Client: The target is ABC-three component system middle component 4, from Flavobacteriaceae: MKNMISLPFYLPDKELDLRLCQICLLLEVLSFNQKGNPVLTIDKIALFEFIGKHPLIINNILSRNHREIVEYNSSEIYSIEAVFPNRSKLYNYDEIKKILLILHSYGFVKIRFEGKMDIFFTISEEGSKFAVALDSSYFKRLGKIYKKLYPIKSQPFSKLNQLVEYYISYTYENKDS

The starting minibinder is: SRKIYLIEAFNKDGELIYRLPGVEVVLDFEFESAEAEADYIRRGFKRFLGPDLDVEAVLVEVL

The predicted pose of the binder on its target:
């Protein structure tokens, strides 16, 4: 039987493979609240992945909540205007679905169905071992960024999305007036 | 006893797109039967995968 947890680390050379590592790390850091209950739905995963890549939004959220400012380089600071001219496409749900399915097939992600409609995603033990092994400077920094989301990880998606839309509007639409 | 189900997803042409071979797909819920739990899991995967895929839960082993 093939070892499903033996993912080749040649993945950082490919965009999809990089995304697999990023989402696995996100799940390692953010899967559970303080009580150990799952908190990540697919929309929150997509939102936190988006926030983690866009430092202006994180800094604004952290500043409003009196949190520590996260350091970013200049290329990270300027990326949001180039990527999201159309706000209806802020979150890439189709790509996140593919990533979660691949991680689930590797045994790195658990899918938990609750009630009639709720779908939660959590890191597995094997996924945690994989994510912890991501020790490059890039992934260490990304892990620190995800840890800054601790105070908001349990909030419902609707509230989180209102914050994101508010700070995008505040940051960028003020230039139009 | 436990029953092991695989989840298979097919496109509209009947081609297999997704399969979890050799992996138990079981969530620990209180259900009337393994078949009811498997159907609950199948419906969950159908919601996750979306309307373009047909999803089946396939019994592959009884323990």
């Amino acid at each position: 039987m093939k070892n499903m947890i033996s993912l080749p680390f040649y993945l950082p050379d490919k965009e999809l493979d990089l995304r697999l590592c990023q989402i696995c790390l996100l799940l390692e850091v953010l899967s559970f609240n303080q009580k150990g209950n799952p908190v990540l739905t697919i929309d929150k995963i997509a939102l936190f992945e988006f926030i983690g890549k866009h430092p202006l939004i994180i800094n604004n959220i952290l500043s409003r909540n009196h949190r520590e400012i996260v350091e970013y380089n200049s290329s990270e600071i300027y990326s949001i205007e180039a990527v999201f001219p159309n706000r209806s496409k802020l979150y890439n749900y189709d790509e996140i679905k593919k990533i979660l399915l691949i991680l689930h097939s590797y045994g790195f992600v658990k899918i938990r169905f609750e009630g009639k409609m709720d779908i939660f995603f959590t890191i597995s033990e094997e996924g945690s071992k994989f994510a912890v092994a991501l020790d490059s400077s890039y992934f260490k920094r990304l892990g620190k960024i995800y840890k800054k989301l601790y105070p908001i990880k349990s909030q419902p998606f609707s509230k989180l999305n209102q914050l994101v839309e508010y700070y995008i509007s505040y940051t960028y639409e003020n230039k139009d007036s | 006893s436990r029953k092991i189900y695989l989840i298979e997803a097919f496109n509209k042409d009947g081609e297999l797109i997704y399969r979890l071979p050799g992996v138990e797909v079981v969530l620990d819920f209180e259900f009337e039967s393994a078949e009811a739990e498997a159907d609950y899991i199948r419906r969950g995967f159908k919601r996750f995968l979306g309307p373009d895929l047909d999803v089946e839960a396939v019994l592959v082993e009884v323990l």

Consultant: Every structure and outcome here is a computed prediction, not a laboratory measurement.

Client: What does D54N do in the binder's fourth strand?

Consultant: Predicted binding is about the same. Asp54 has no steady contact with the target, which may be why losing its charge matters little, though the mutant's placement is uncertain. The starting design remains the template.

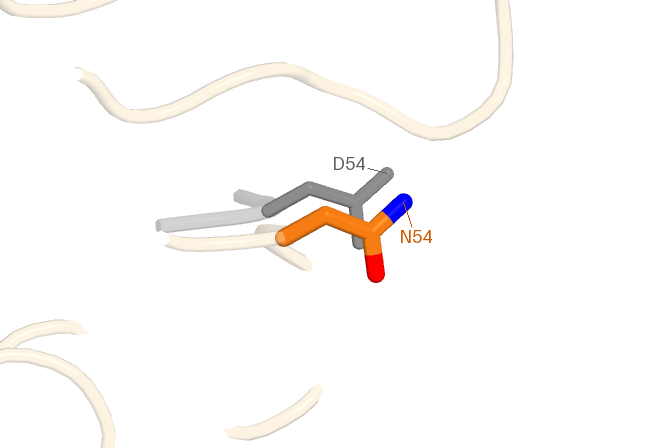
D54N, with the old side chain gray and the new one orange; target residues, blue in these close-ups, are too distant to appear. Throughout, dashed lines are the polar contacts of just the one model drawn; a bond that most other predictions lack is treated as absent in the text.

Client: And R47Y, in the binder's helix?

Consultant: The predicted effect is negative. Arg47 hydrogen-bonds to the backbone of target Lys116 and rests against Met117. A rigid aromatic ring may suit that loop less than a long, flexible side chain, but the mutant has no reliable pose to confirm this.

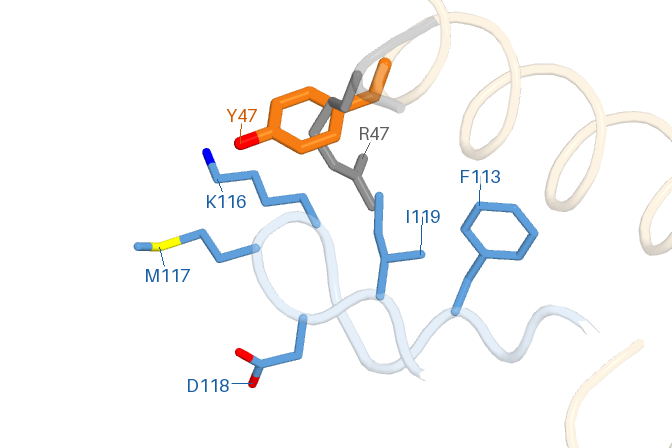
R47Y beside target Phe113, Lys116, Met117 and Ile119.

Client: What about R47K?

Consultant: It underperforms in silico, again without a dependable pose. Lysine keeps the positive charge, so I infer that charge alone is insufficient and that arginine's reach and hydrogen-bonding geometry help. The template keeps Arg47.

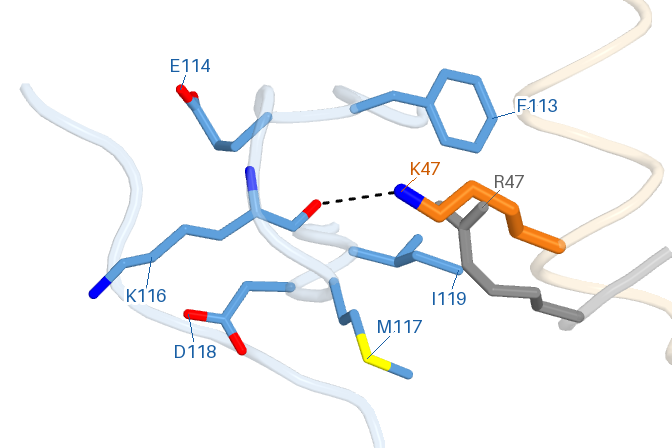
R47K beside target Phe113, Lys116, Met117 and Ile119.

Client: How do V23Q, in the third strand, and L27A, in the following loop, fare together?

Consultant: The modelled interaction is essentially unchanged. Neither binder position steadily touches the target before or after, so there is apparently little to gain or lose in this pose. Neither mutation is kept.

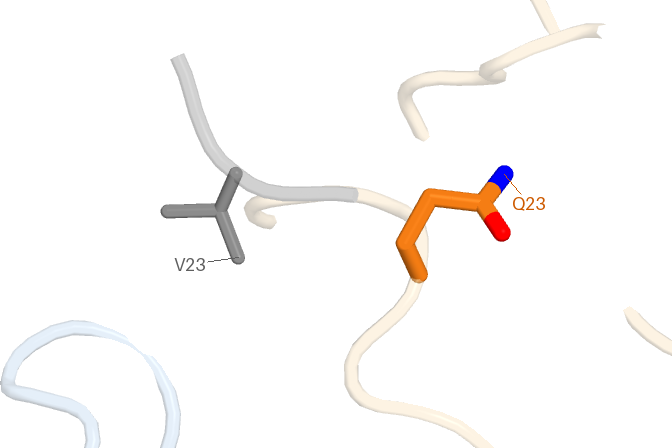
V23Q, with the old binder overlaid on the new pose and no target residue close enough to draw.

Client: Suppose Y18M, in the second strand, is combined with R47Y?

Consultant: The predicted effect is neutral, so the template stays. The pair replaces Tyr18, which leans on target Leu101, and Arg47, with its link to the Lys116 backbone. Since R47Y alone does worse, methionine may compensate, but the pose is too uncertain to show how.

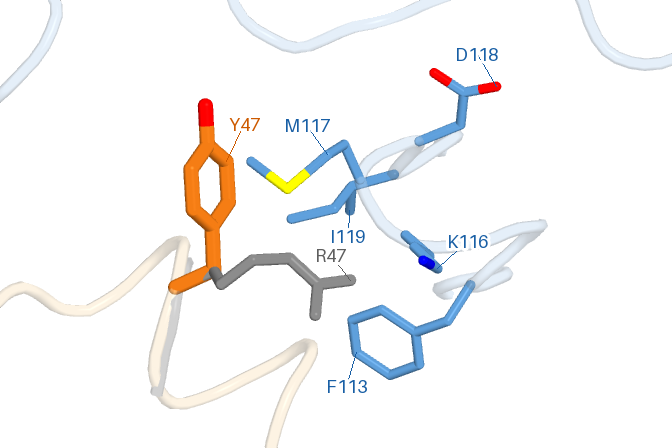
R47Y near target Lys116 and Met117, with the mutant overlaid on the earlier pose.

Client: What happens with L27E in the loop and I41V in the helix?

Consultant: Predicted binding is stronger, and this mutant becomes the template. Binder Val41 lies against target Phe113 as isoleucine does, with one carbon fewer. Position 27 has no steady target contact either way. The contacts don't explain the gain, and this pair alone cannot assign the credit.

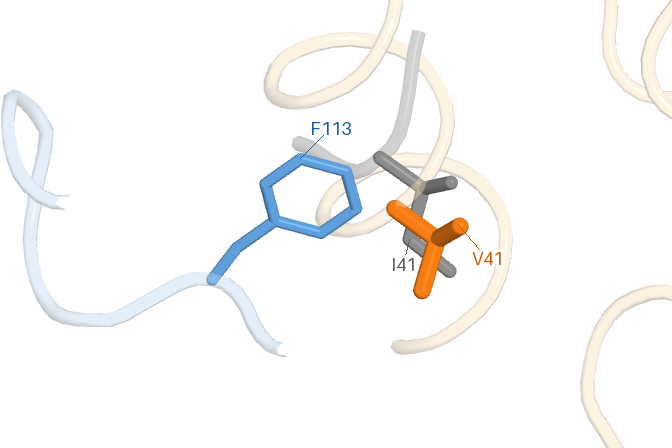
I41V beside target Phe113.

Client: And E27L on that template, restoring the leucine?

Consultant: The modelled interaction gets weaker, and the pose becomes unreliable. Val41 is still present, so this isolates a contribution from Glu27, which stays. As it has no steady target contact, its benefit may be indirect, perhaps because a charged residue suits a solvent-facing loop.

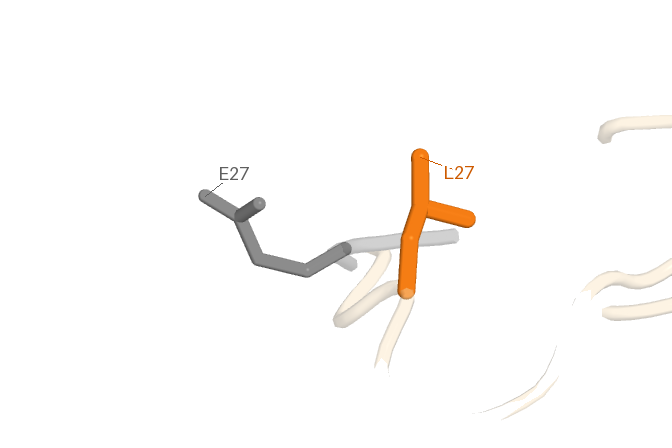
E27L, with no target residue near enough to draw.

Client: What does F45V do in the helix?

Consultant: It is predicted to diminish binding sharply. Binder Phe45 nestles against target His104, Ile111 and Phe113. Valine is hydrophobic too, but probably too short to span that patch, and no trustworthy pose emerges.

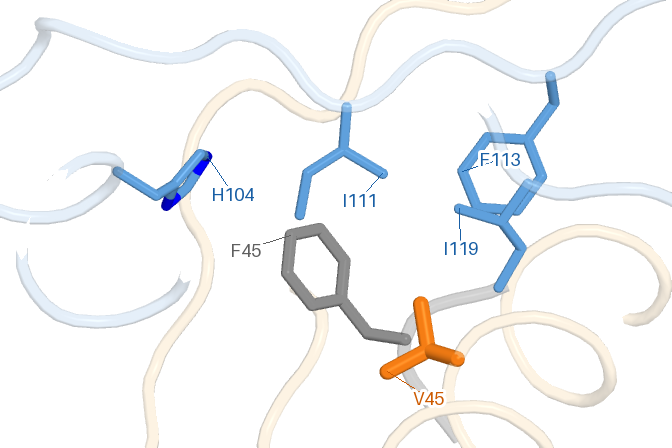
F45V among target His104, Ile111, Phe113 and Ile119.

Client: How about A34P, at the start of the helix?

Consultant: It is predicted to boost binding greatly, and it joins Glu27 and Val41 in the template. Neither alanine nor proline steadily contacts the target, but the pose shifts. Binder Leu20 gains target Leu101, Val23 meets Ile111, and Glu24 forms a backbone-to-backbone hydrogen bond with Ile111. Meanwhile binder Tyr40 loses its hydrogen bond to the Phe113 backbone, Phe45 leaves His104, and the Phe48 backbone releases Lys97.

Proline often fits a helix's first turn. It may steady the binder in a shape that lets its third strand pair with the target's, though that is an inference.

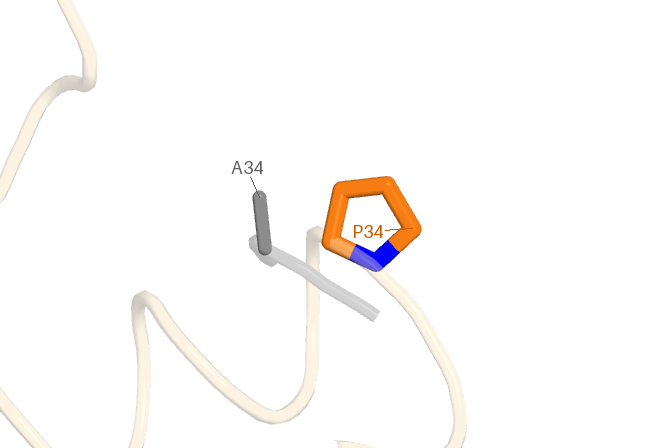
A34P, with the old binder overlaid on the new pose and no target residue within drawing range.

Client: And P51E, in the loop after the helix?

Consultant: Predicted binding holds level. Neither residue makes a lasting target contact, and this loop seems to tolerate both. The template keeps Pro51.

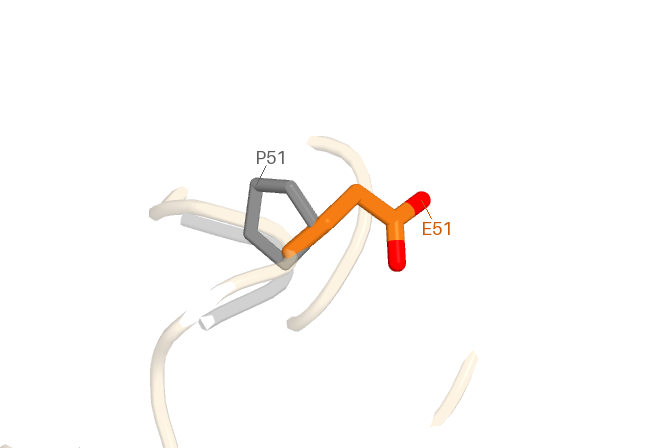
P51E, with no target residue close enough to show.

Client: What comes of L20T, in the second strand, with E27L?

Consultant: The pair underperforms in silico. Binder Leu20 touches target Leu101 and His104, whereas the smaller, more polar threonine retains only His104. Glu27 now just grazes target Phe113, Glu114 and Gly115; leucine there settles against Phe113, and the binder's Phe48 backbone regains Lys97. Those additions don't rescue the mutant, and either mutation could be costly.

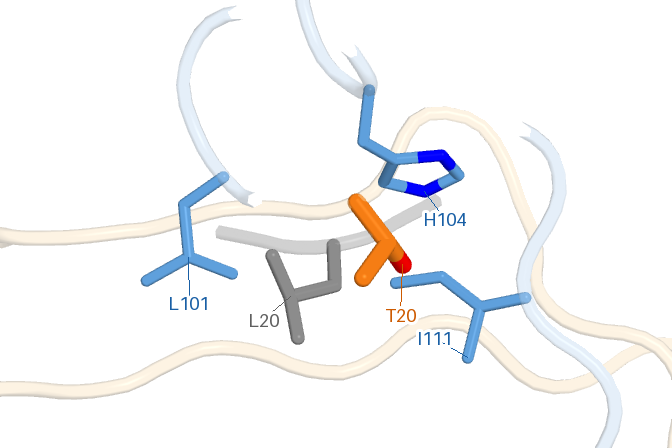
L20T beside target Leu101, His104 and Ile111.

Client: What about V23A with E27I?

Consultant: The predicted effect is negative. Binder Val23 sits against target Ile111, which alanine scarcely reaches, while Ile27 leans on Phe113. Elsewhere, binder Leu20 gains Ile111 and Val26 bonds backbone to backbone with Gly115, but Pro21 loses its backbone hydrogen bond to His104 and Val41 loses Phe113. Again a hydrophobic residue at 27 adds contact without a net gain, although V23A may share the blame.

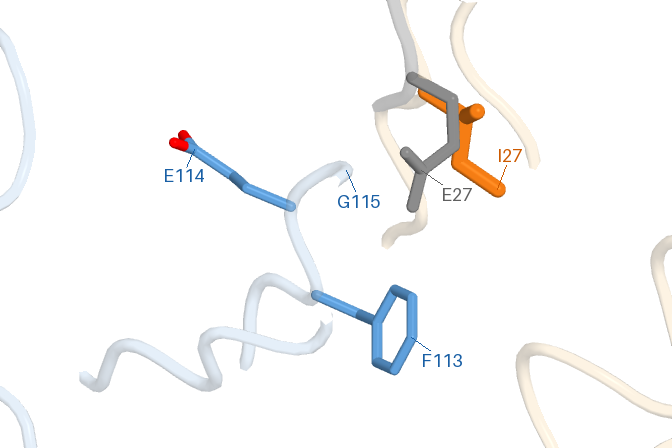
E27I beside target Phe113, Glu114 and Gly115.

Client: How does L20Y fare with R43L in the helix?

Consultant: Predicted binding is much weaker. Yet binder Tyr20 keeps target Leu101 and His104 and adds Ile111, Leu43 touches Met117 as arginine does, and the Phe48 backbone picks up Lys97. The contacts don't account for the drop. Crowding by the ring or the lost charge could matter, but the two can't be separated.

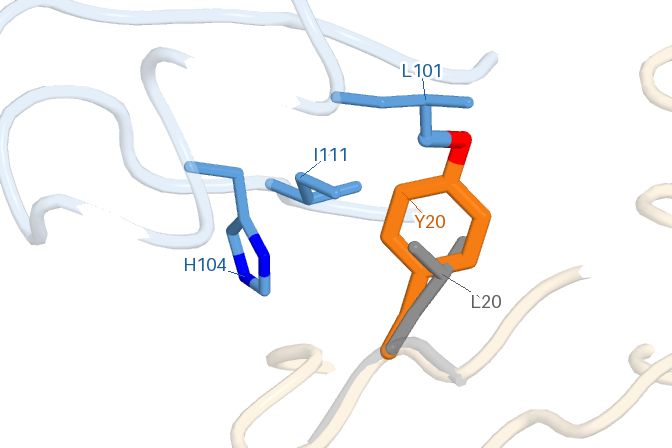
L20Y near target Leu101, His104 and Ile111, with the old binder overlaid on the new pose.

Client: And L49T, at the end of the helix?

Consultant: The modelled interaction gets far weaker, with no dependable pose. Binder Leu49 hydrogen-bonds to target Lys97 through its backbone, which threonine could do in principle. Leucine's side chain may hold the helix end in place, a job less suited to a small, polar, β-branched residue.

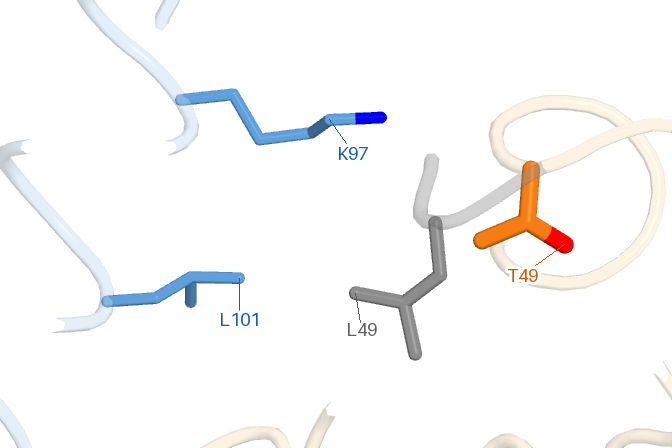
L49T near target Lys97 and Leu101, with the mutant overlaid on the earlier pose.

Client: What does F45S do?

Consultant: It underperforms heavily in silico and cannot be placed reliably. In this template, binder Phe45 fits against target Ile111, Phe113 and Ile119. Serine offers that hydrophobic patch only a small hydroxyl-bearing side chain. Together with the valine result, this suggests the site needs a large nonpolar group.

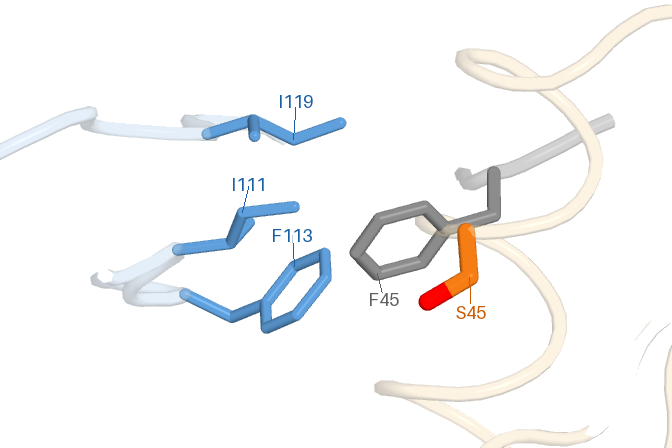
F45S among target Ile111, Phe113 and Ile119.

Client: Suppose E27D is paired with L49M?

Consultant: The predicted effect is strongly negative, though both mutations are conservative. Aspartate shortens the binder side chain that brushes target Phe113, Glu114 and Gly115. Methionine replaces branched Leu49, whose backbone bonds to Lys97, with a more flexible chain. Shape may matter at either position, but the pose is uncertain and neither mutation is isolated.

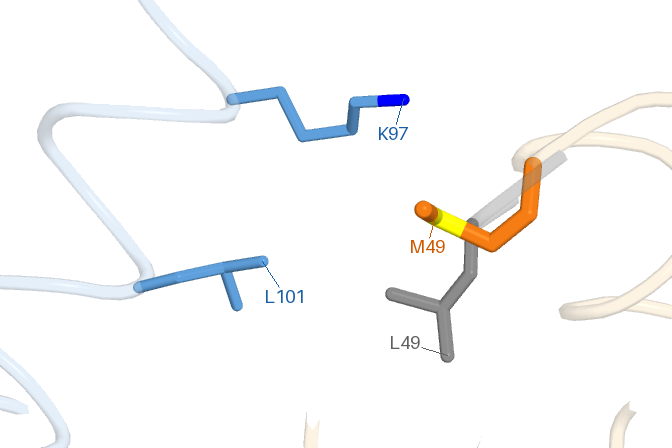
L49M near target Lys97 and Leu101, with the mutant overlaid on the earlier pose.

Client: What about E24K, in the third strand, with F48L in the helix?

Consultant: Together they are predicted to diminish binding. Binder Lys24 preserves the backbone pairing with target Ile111 and Phe113 but loses glutamate's contact with Arg112, plausibly because like charges repel. Binder Leu48 still touches target Ile42, Ile119 and Phe121, but lacks phenylalanine's contact with Lys97. Either loss could contribute.

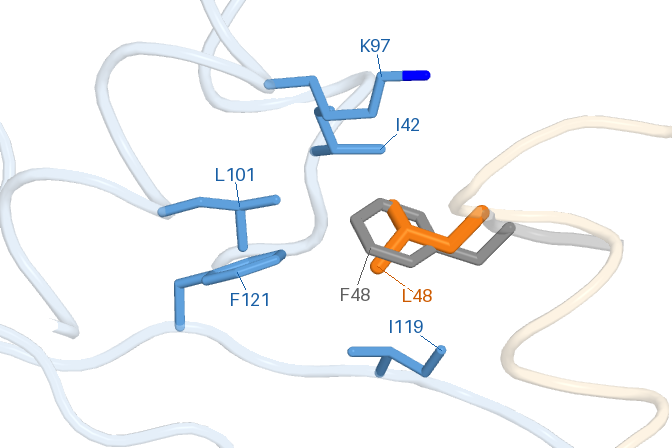
F48L among target Ile42, Lys97, Leu101, Ile119 and Phe121.

Client: And Y40R with V41E, both in the helix?

Consultant: Predicted binding is far weaker. Binder Tyr40 lies against target Phe113 and Met117 and hydrogen-bonds to the Gly115 backbone, while Val41 also touches Phe113. Neither charged replacement keeps a steady target contact. The pose shifts, bringing binder Val26 against Glu114 and Phe48 to Lys97 and Leu101, without making up the loss. Charges probably suit the nonpolar surroundings of Phe113 poorly.

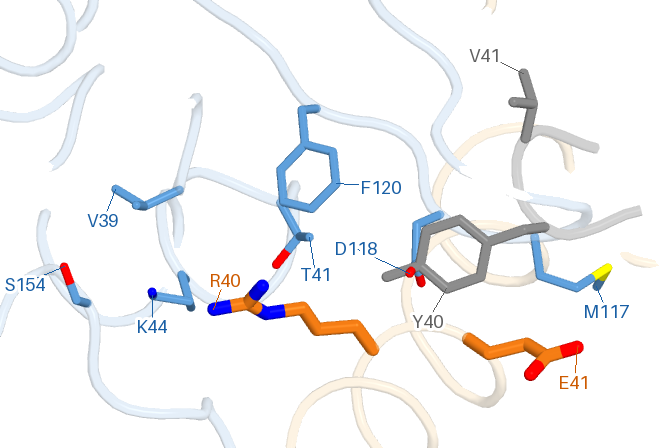
Y40R and V41E, with the old binder overlaid on the new pose, near target residues including Val39, Thr41, Lys44, Met117, Asp118 and Phe120.

Client: Which design comes out best overall?

Consultant: The template carrying L27E, A34P and I41V. It has a confidently modelled interface and far stronger predicted binding than the start. Its sequence is: SRKIYLIEAFNKDGELIYRLPGVEVVEDFEFESPEAEADYVRRGFKRFLGPDLDVEAVLVEVL

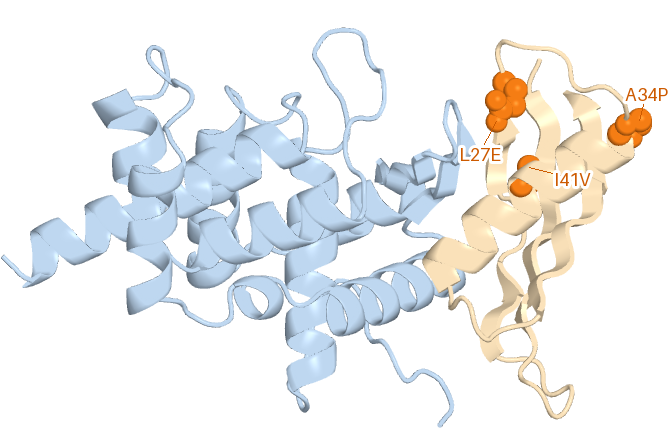
The final complex, with the target pale blue, the binder pale orange and side chains that differ from the start as orange spheres.

Client: So what does this target want from a binder?

Consultant: The predictions favor a helix that covers its hydrophobic patch and a strand that pairs with its own. In the binder's helix, that means large nonpolar Phe45 against target Ile111, Phe113 and Ile119, and Phe48 against Ile42, Lys97, Ile119 and Phe121. Aromatic Tyr40 and small, hydrophobic Val41 flank Phe113, Arg43 meets Met117, and Leu49 presents its backbone to Lys97.

In the binder's third strand, the backbones of Glu24 and Val26 pair with target Ile111 and Phe113, with acidic Glu24 beside Arg112 and nonpolar Val23 and Val25 against Ile111 and Phe113. Binder Tyr18 and Leu20 cover target Leu101, and Leu20 also reaches His104. Proline at 34 and glutamate at 27 are favored despite little or no direct contact.

The predictions argue against small residues at binder position 45, threonine at 49, leucine at 27 and, in the starting design, lysine or tyrosine alone at 47. Evidence from paired mutations also cautions against charging 40 and 41, resizing 20, shrinking 23 or 48, and reversing the charge at 24. Extra contacts alone do not ensure stronger predicted binding.